Substitutions in a minibinder against a bacterial CinA C-terminal domain-containing protein

Target sequence: MNQFQTELDVATIDYNKQLKNDLTAYFQAINPKIVILDMFTNGLLSYYSKILLENVSQNMHLICNDALSFNTLLNAPSNLYKIPPNKTFVENTASFLTKRYQTHIGIAVAGIHDFEEKENKIYIGYSFYNNTISRIIECSGSQEIRYNQIINSVFGYLKMLFIKYPIINKRS

Starting binder, 79 residues: MSVKEELKALIAEAKAAIKAGDFEKAKEIAKKILKIIKKNGTKDKDITDDLFDLYVATQQPTGVSEELVKDINEAIELV

Here is the predicted structure of the unmutated complex.
């Protein structure tokens, strides 16, 4: 009788296949460079960016869980890091990332990592071809459900940015 | 009620319908949202942001129609 080892359970994120197809098409057509800073999902953003942005240009995925790691890893300007996070923090961080790593798209995801709370407030900041936005989502339910909401939101908003800010041609 | 206030209310109602699994209701509301935007030529960052949230709500589970998503995408393109 074999004794089973505990496997690392990489949560199965239930992502929308149309979202994947659409993002893949945008990345194949535009070939943007992207940097993602994960301050909440402990690497799931990186894992699912590979799946959702299949075979496209991705420059960097960074994981930081505290001020020391943030400051040391990023060599960021003083006073950029904020706890608790807010919209300005994730917007400024996303913008900083695109400049530091010379990318077209920067994403910063932050929140207070405490699943004992009724819900998590997650701040998602974007710098998208010099357009900055941020959104706040509130995630509740099991840890797995909350991560699913975060992953689908991060990449869902990214698709909306491609729709709202088309990369080709401005009117003359 | 202003056009902006009406749109924000409809977007909130559509999000609630999606959360409740009432995808037919959400589909009808999205059609109304799109009609109002087209009629008024609505350009508004707050409405854009709310439509982003509505789109993300459709990316949850199964049962959401392609027509619902298509109407939301078109609304985002227009605002």
């Amino acid at each position: 009788m074999n004794q089973f080892q505990t496997e690392l359970d990489v949560a199965t994120i239930d992502y929308n296949k149309q979202l994947k197809n659409d993002l893949t098409a945008y990345f194949q057509a535009i070939n943007p460079k992207i940097v993602i800073l994960d301050m909440f999902t402990n690497g799931l953003l990186s894992y699912y960016s590979k799946i959702l942005l299949e075979n496209v240009s991705q420059n960097m995925h960074l994981i930081c869980n505290d001020a020391l790691s943030f400051n040391t890893l990023l060599n960021a300007p003083s006073n950029l890091y904020k706890i608790p996070p807010n919209k300005t923090f994730v917007e400024n961080t996303a913008s900083f990332l695109t400049k530091r790593y010379q990318t077209h798209i920067g994403i910063a995801v932050a929140g207070i990592h405490d699943f004992e709370e009724k819900e998590n407030k997650i701040y998602i900041g974007y710098s998208f071809y010099n357009n900055t936005i941020s959104r706040i989502i509130e995630c509740s339910g099991s840890q797995e459900i909350r991560y699913n909401q975060i992953i689908n939101s991060v990449f869902g908003y990214l698709k909306m940015l491609f729709i709202k800010y088309p990369i080709i041609n401005k009117r003359s | 009620m202003s056009v902006k206030e009406e749109l924000k209310a409809l977007i909130a109602e559509a999000k609630a319908a999606i959360k409740a699994g009432d995808f037919e209701k959400a589909k009808e509301i999205a059609k109304k949202i799109l009609k109002i935007i087209k009629k008024n030529g609505t350009k508004d960052k707050d409405i854009t942001d709310d439509l982003f949230d509505l789109y993300v709500a459709t990316q949850q589970p199964t049962g959401v129609s392609e027509e619902l998503v298509k109407d939301i995408n078109e609304a985002i393109e227009l605002v």

Every structure and binding outcome here comes from prediction, and none has been measured.

Variant 1. What happens to binding with arginine in place of Gln60, in the binder's third helix, and glutamate in place of Asn73, in its fourth?

Result: Predicted binding is enhanced, and this variant becomes the baseline. Gln60 only grazes the target, whereas arginine rests against target Gln149. Glu73 keeps asparagine's contact with target Ile163 and adds a salt bridge to target Lys159, although it also lies near the like-charged target Asp22. The new charge pair plausibly helps, but either substitution could account for the gain.

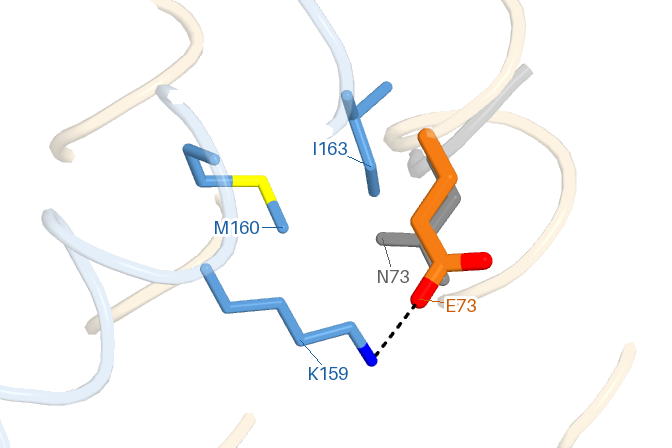
Glutamate in place of Asn73 near target Lys159, Met160 and Ile163, with the old side chain gray, the new one orange and target residues blue. In every panel, a dashed line is a polar contact in that particular model; the discussion ignores those that don't recur across predictions.

Variant 2. Do glutamate in place of Ala12, in the binder's first helix, and proline in place of Thr62, in a loop, reduce affinity?

Result: No, they raise predicted affinity, and both join the baseline. Neither position touches the target steadily, before or after. Binder Gln59 regains a contact with target Asn16 that variant 1 loses. Proline may stiffen the loop, but the contacts offer no clear explanation.

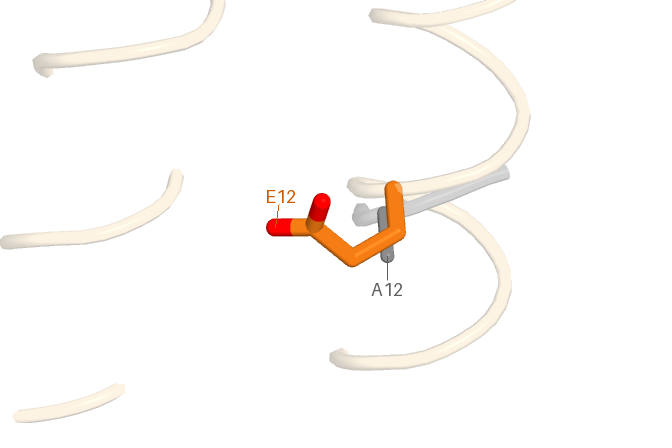
Glutamate in place of Ala12, with no target residue close enough to draw.

Variant 3. True or false: isoleucine in place of Val56, in the third helix, with threonine in place of Glu73, makes the binder weaker.

Result: True, it is predicted to be much weaker, so the baseline stays. Isoleucine meets the same target residues as valine: Ser153, Gly156 and Tyr157. Threonine still touches target Ile163 but gives up the salt bridge to target Lys159, and binder Tyr55 loses its hold on that lysine too. Lost charge pairing and crowding at position 56 are both possible causes.

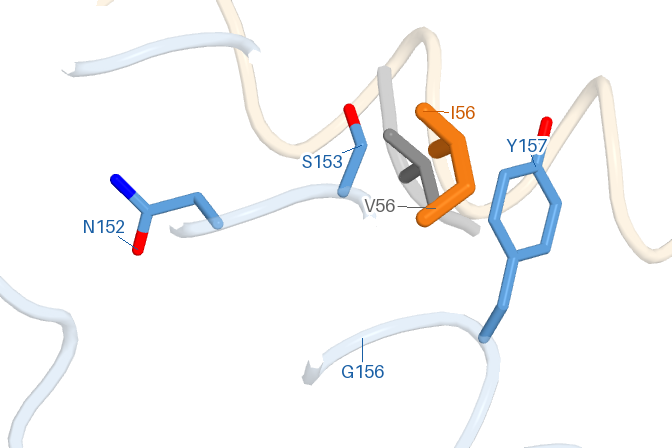
Isoleucine in place of Val56 beside target Asn152, Ser153, Gly156 and Tyr157.

Variant 4. Would you expect tyrosine in place of Phe52 and isoleucine in place of Arg60, both in the binder's third helix, to destabilise the complex?

Result: Yes, the modelled complex is less stable, and neither is kept. Phe52 lies in a largely hydrophobic patch formed by target Ile133, Tyr157, Met160, Leu161 and Lys164. Tyrosine loses the Leu161 contact, perhaps because its hydroxyl suits that patch poorly. Ile60 touches target Gln149 and Asn152 but lacks arginine's polar tip, so it may share the responsibility.

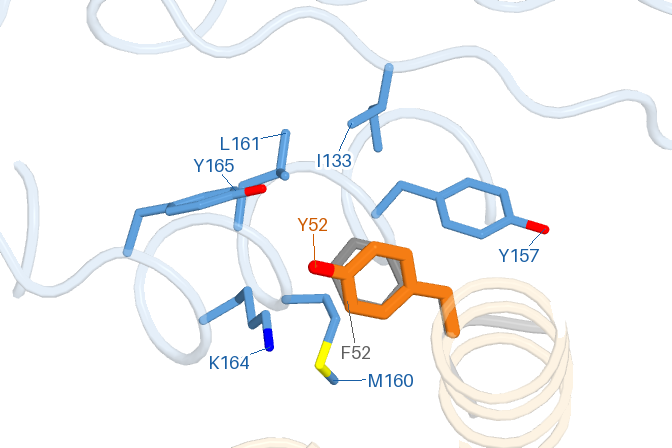
Tyrosine in place of Phe52 among target Ile133, Tyr157, Met160, Leu161, Lys164 and Tyr165.

Variant 5. What does valine in place of Tyr55, in the binder's third helix, do to binding?

Result: It greatly impairs predicted binding, and the baseline keeps tyrosine. The ring lies against target Gly156, Lys159 and Met160, and the residue hydrogen-bonds to Lys159. Valine reaches only Met160, and binder Gln59 also lets go of target Asn16. This lone substitution suggests that the site needs tyrosine's reach, its hydrogen bond or both.

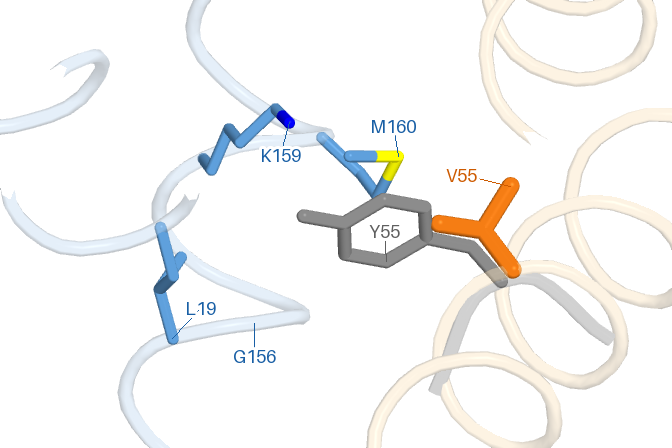
Valine in place of Tyr55 near target Leu19, Gly156, Lys159 and Met160.

Variant 6. Do threonine in place of Val3, in the binder's first helix, and aspartate in place of Glu24, in its second, reduce affinity?

Result: No, predicted affinity stays about the same, and the baseline is unchanged. Both are mild substitutions at positions with no lasting target contact. Binder Gln59 again loses target Asn16, so that contact alone seems a poor guide to the outcome.

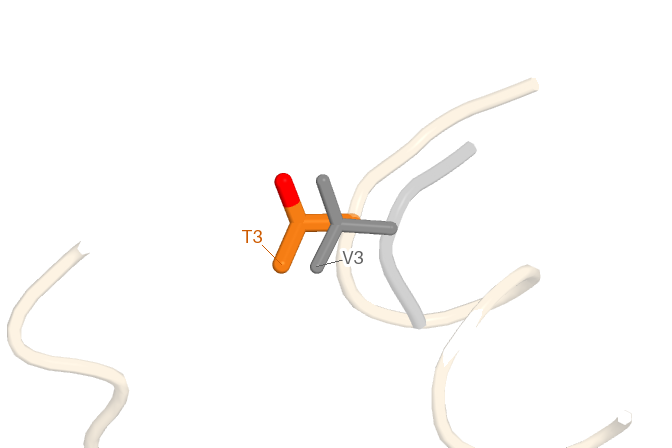
Threonine in place of Val3, with no target residue within drawing range.

Variant 7. True or false: leucine in place of both Asp53, in the third helix, and Glu77, in the fourth, makes the binder weaker.

Result: True, predicted binding is far weaker, and both are discarded. The variant cannot be placed reliably on the target. In the baseline, Asp53 forms a salt bridge with target Arg135 and a hydrogen bond with target Tyr157, neither of which a leucine side chain can make. Glu77 only brushes target Ile163, making position 53 the likelier cause.

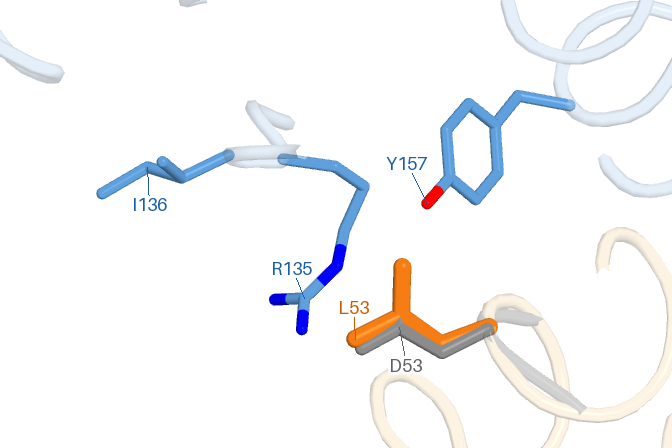
Leucine in place of Asp53, laid onto the earlier design's pose, near target Arg135, Ile136 and Tyr157.

Variant 8. Would you expect arginine in place of the binder's Glu73 to destabilise the complex?

Result: Yes, the complex is predicted to be much less stable, so glutamate stays. Arginine keeps the contact with target Ile163, but a positive charge replaces the salt-bridge partner of target Lys159. Pairing with that lysine apparently matters more than avoiding the like charge of target Asp22.

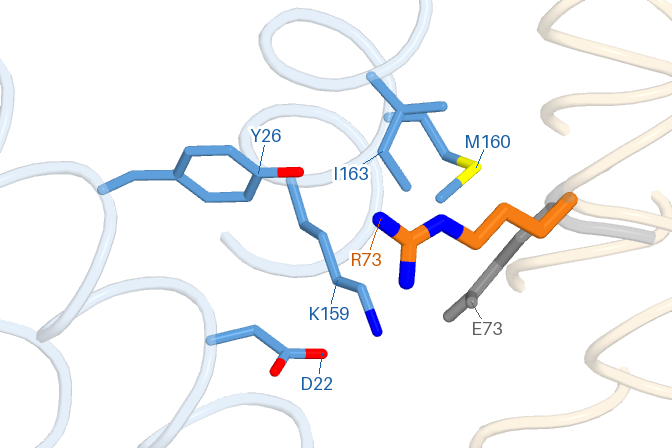
Arginine in place of Glu73 near target Asp22, Tyr26, Lys159, Met160 and Ile163.

Variant 9. What does methionine in place of the binder's Asp53 do to binding?

Result: It severely impairs predicted binding and is not kept. As in variant 7, no dependable binding arrangement emerges, and this time only position 53 changes. Methionine is flexible but nonpolar, so the likely problem is the loss of aspartate's links to target Arg135 and Tyr157.

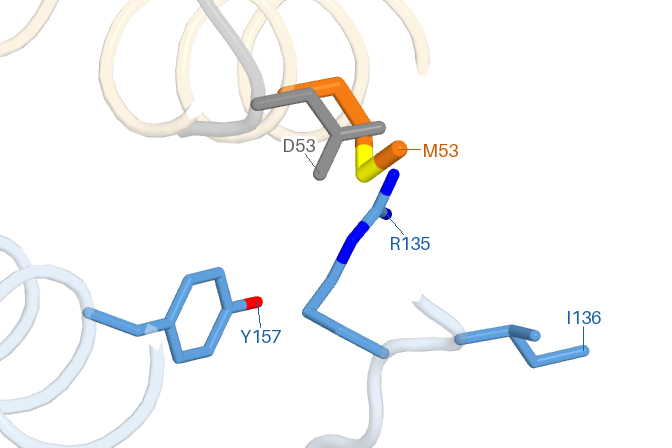
Methionine in place of Asp53 near target Arg135, Ile136 and Tyr157.

Variant 10. Does arginine in place of both Glu77 and Val79, the binder's last residue, reduce affinity?

Result: Yes, predicted affinity falls sharply, and the baseline stands. Arg77 sits more closely against target Ile163 than glutamate does. However, Val79's backbone hydrogen bond to target Lys164 disappears, and Arg79 only skims that residue. Added positive charge near the lysine may be unfavorable, though the two substitutions cannot be separated.

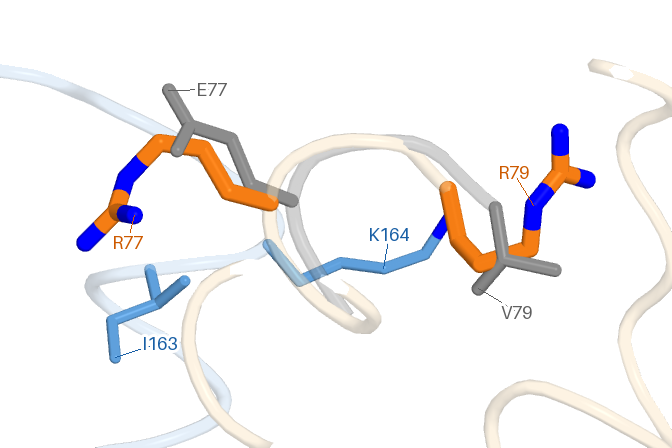
Arginine in place of Val79 and Glu77 beside target Ile163 and Lys164.

Variant 11. True or false: phenylalanine in place of Val56, with glutamine in place of Glu73, makes the binder weaker.

Result: True, it is computed to be far weaker, and neither carries forward. The prediction finds no trustworthy position for the binder. Val56 fits against target Ser153, Gly156 and Tyr157, where a large ring may have no room. Glutamine also removes the charge that pairs with target Lys159.

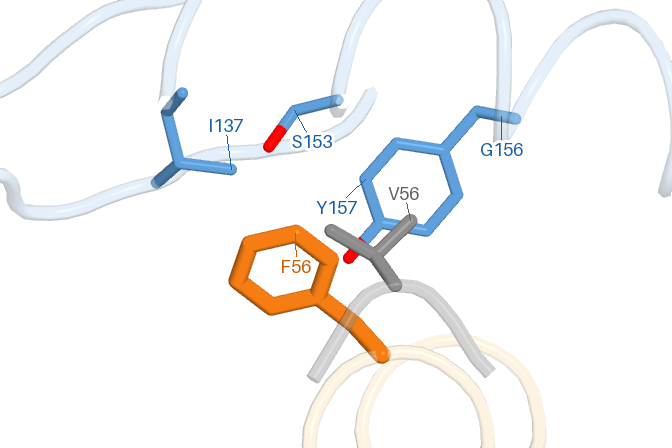
Phenylalanine in place of Val56 near target Ile137, Ser153, Gly156 and Tyr157.

Variant 12. Would you expect histidine in place of the binder's Phe52 and isoleucine in place of its Glu77 to destabilise the complex?

Result: Yes, the modelled complex is greatly destabilised, and the baseline stays. Histidine keeps target Tyr157 and Met160 but loses Ile133, Leu161 and Lys164, while Ile77 makes firmer contact with target Ile163. A smaller, more polar ring probably fills the hydrophobic patch poorly, in keeping with variant 4, although Ile77 may contribute.

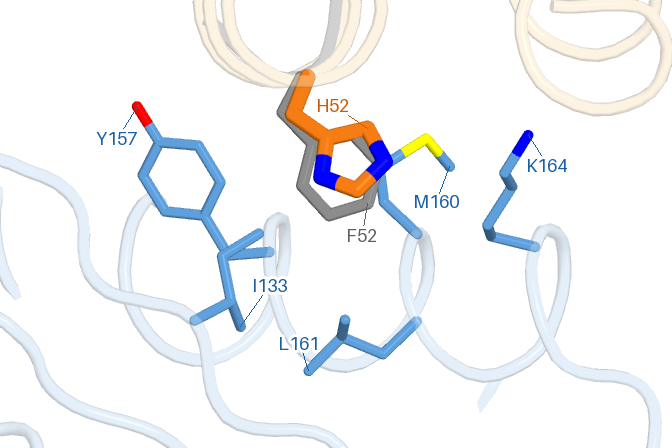
Histidine in place of Phe52 among target Ile133, Tyr157, Met160, Leu161 and Lys164.

Variant 13. What does valine in place of Ile76, in the binder's fourth helix, do to binding?

Result: It enhances predicted binding, and this variant becomes the baseline. In the previous baseline, isoleucine rests against target Met160, while valine meets both Met160 and Ile163. Valine is still hydrophobic but one carbon smaller, which may let the helix settle more snugly.

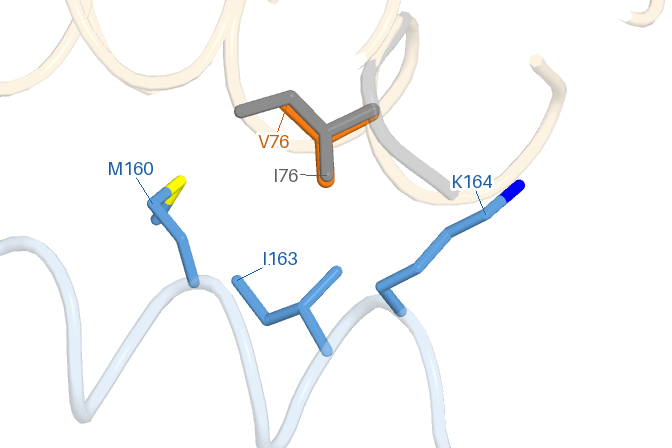
Valine in place of Ile76 beside target Met160, Ile163 and Lys164.

Variant 14. Do leucine in place of Asp49, in the binder's third helix, and lysine in place of Glu73 reduce affinity?

Result: Yes, they reduce predicted affinity, and both are dropped. The binder sits differently on the target. Leu49 loses aspartate's salt bridge to target Arg135, though it still touches that residue and now reaches target Met160, Leu161 and Lys164. Lys73 leaves target Lys159 and Ile163 and merely grazes target Asn16. The new hydrophobic contacts seem not to repay the lost charge pairs.

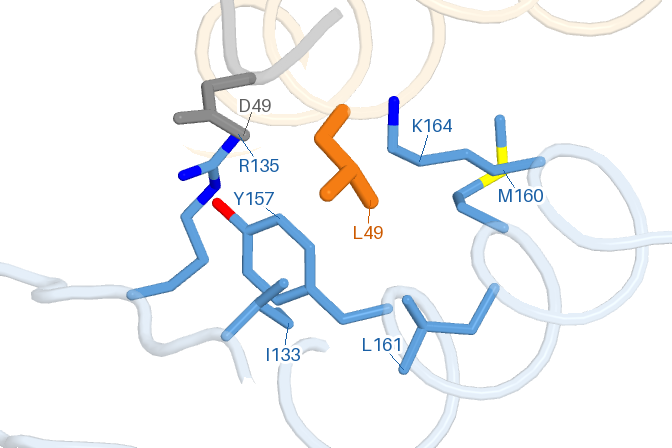
Leucine in place of Asp49 near target Ile133, Arg135, Tyr157, Met160, Leu161 and Lys164.

Variant 15. True or false: isoleucine in place of Val76, with proline in place of Val79, makes the binder weaker.

Result: True, predicted binding is much weaker, so both valines remain. Restoring isoleucine undoes variant 13 and loses the contact with target Ile163. Pro79 makes no stable target contact, and the backbone hydrogen bond to target Lys164 is gone. Proline's constrained backbone probably adds to the cost.

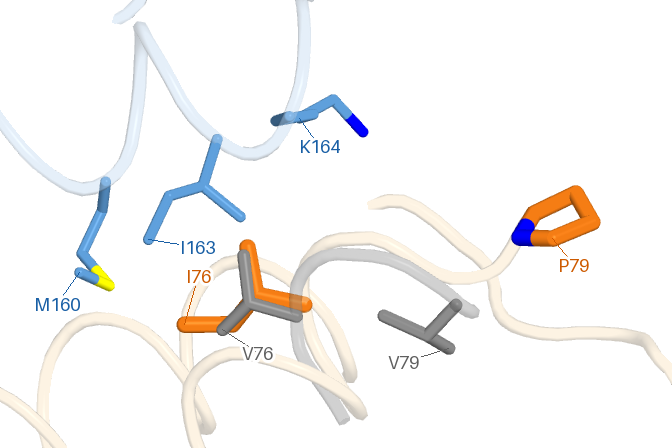
Isoleucine in place of Val76 and proline in place of Val79 near target Met160, Ile163 and Lys164.

Variant 16. Would you expect asparagine in place of the binder's Val56 and valine in place of its Arg60 to destabilise the complex?

Result: Yes, predicted stability drops, and the baseline stands. Asn56 gains hydrogen bonds to target Ser153 and Tyr157 but loses contact with target Gly156. Val60 hardly reaches target Gln149, to which arginine hydrogen-bonds in this baseline, and binder Tyr55 loses its hold on target Lys159. The new hydrogen bonds apparently do not offset these losses.

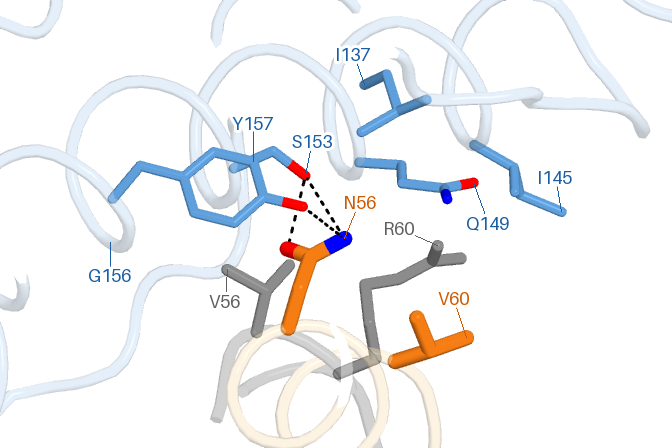
Asparagine in place of Val56 and valine in place of Arg60 near target Ile137, Ile145, Gln149, Ser153, Gly156 and Tyr157.

The best design overall is variant 13, which carries Glu12, Arg60, Pro62, Glu73 and Val76. It is predicted to bind far better than the starting binder, with a confidently modelled interface.

Final binder: MSVKEELKALIEEAKAAIKAGDFEKAKEIAKKILKIIKKNGTKDKDITDDLFDLYVATQRPPGVSEELVKDIEEAVELV

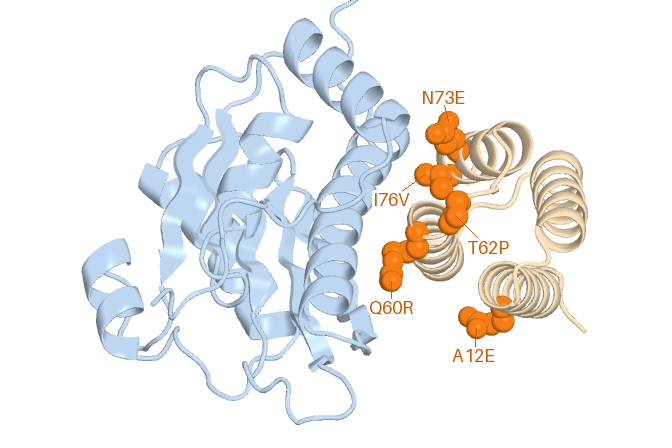
The whole final complex, with the target pale blue, the binder pale orange and side chains that differ from the start as orange spheres.

Against this target, the predictions favor a hydrophobic center flanked by acidic residues, carried on the binder's third and fourth helices. The center has phenylalanine at binder position 52 among target Ile133, Tyr157, Met160 and Leu161, tyrosine at 55 reaching target Lys159, and compact valines at 56, against target Gly156, and at 76, against target Met160 and Ile163. Around it, the predictions favor aspartates at 49 and 53 for target Arg135, glutamate at 73 for target Lys159, arginine at 60 for target Gln149, and a residue at 79 that preserves the backbone hydrogen bond to target Lys164.

The clearest things to avoid are a hydrophobic residue at binder position 53, a positive charge at 73 and a short side chain at 55. Polar rings at 52, bulk or polarity at 56, and arginine or proline at 79 also look unfavorable. That evidence, like the case for Asp49 and Arg60, comes from paired substitutions and is less certain.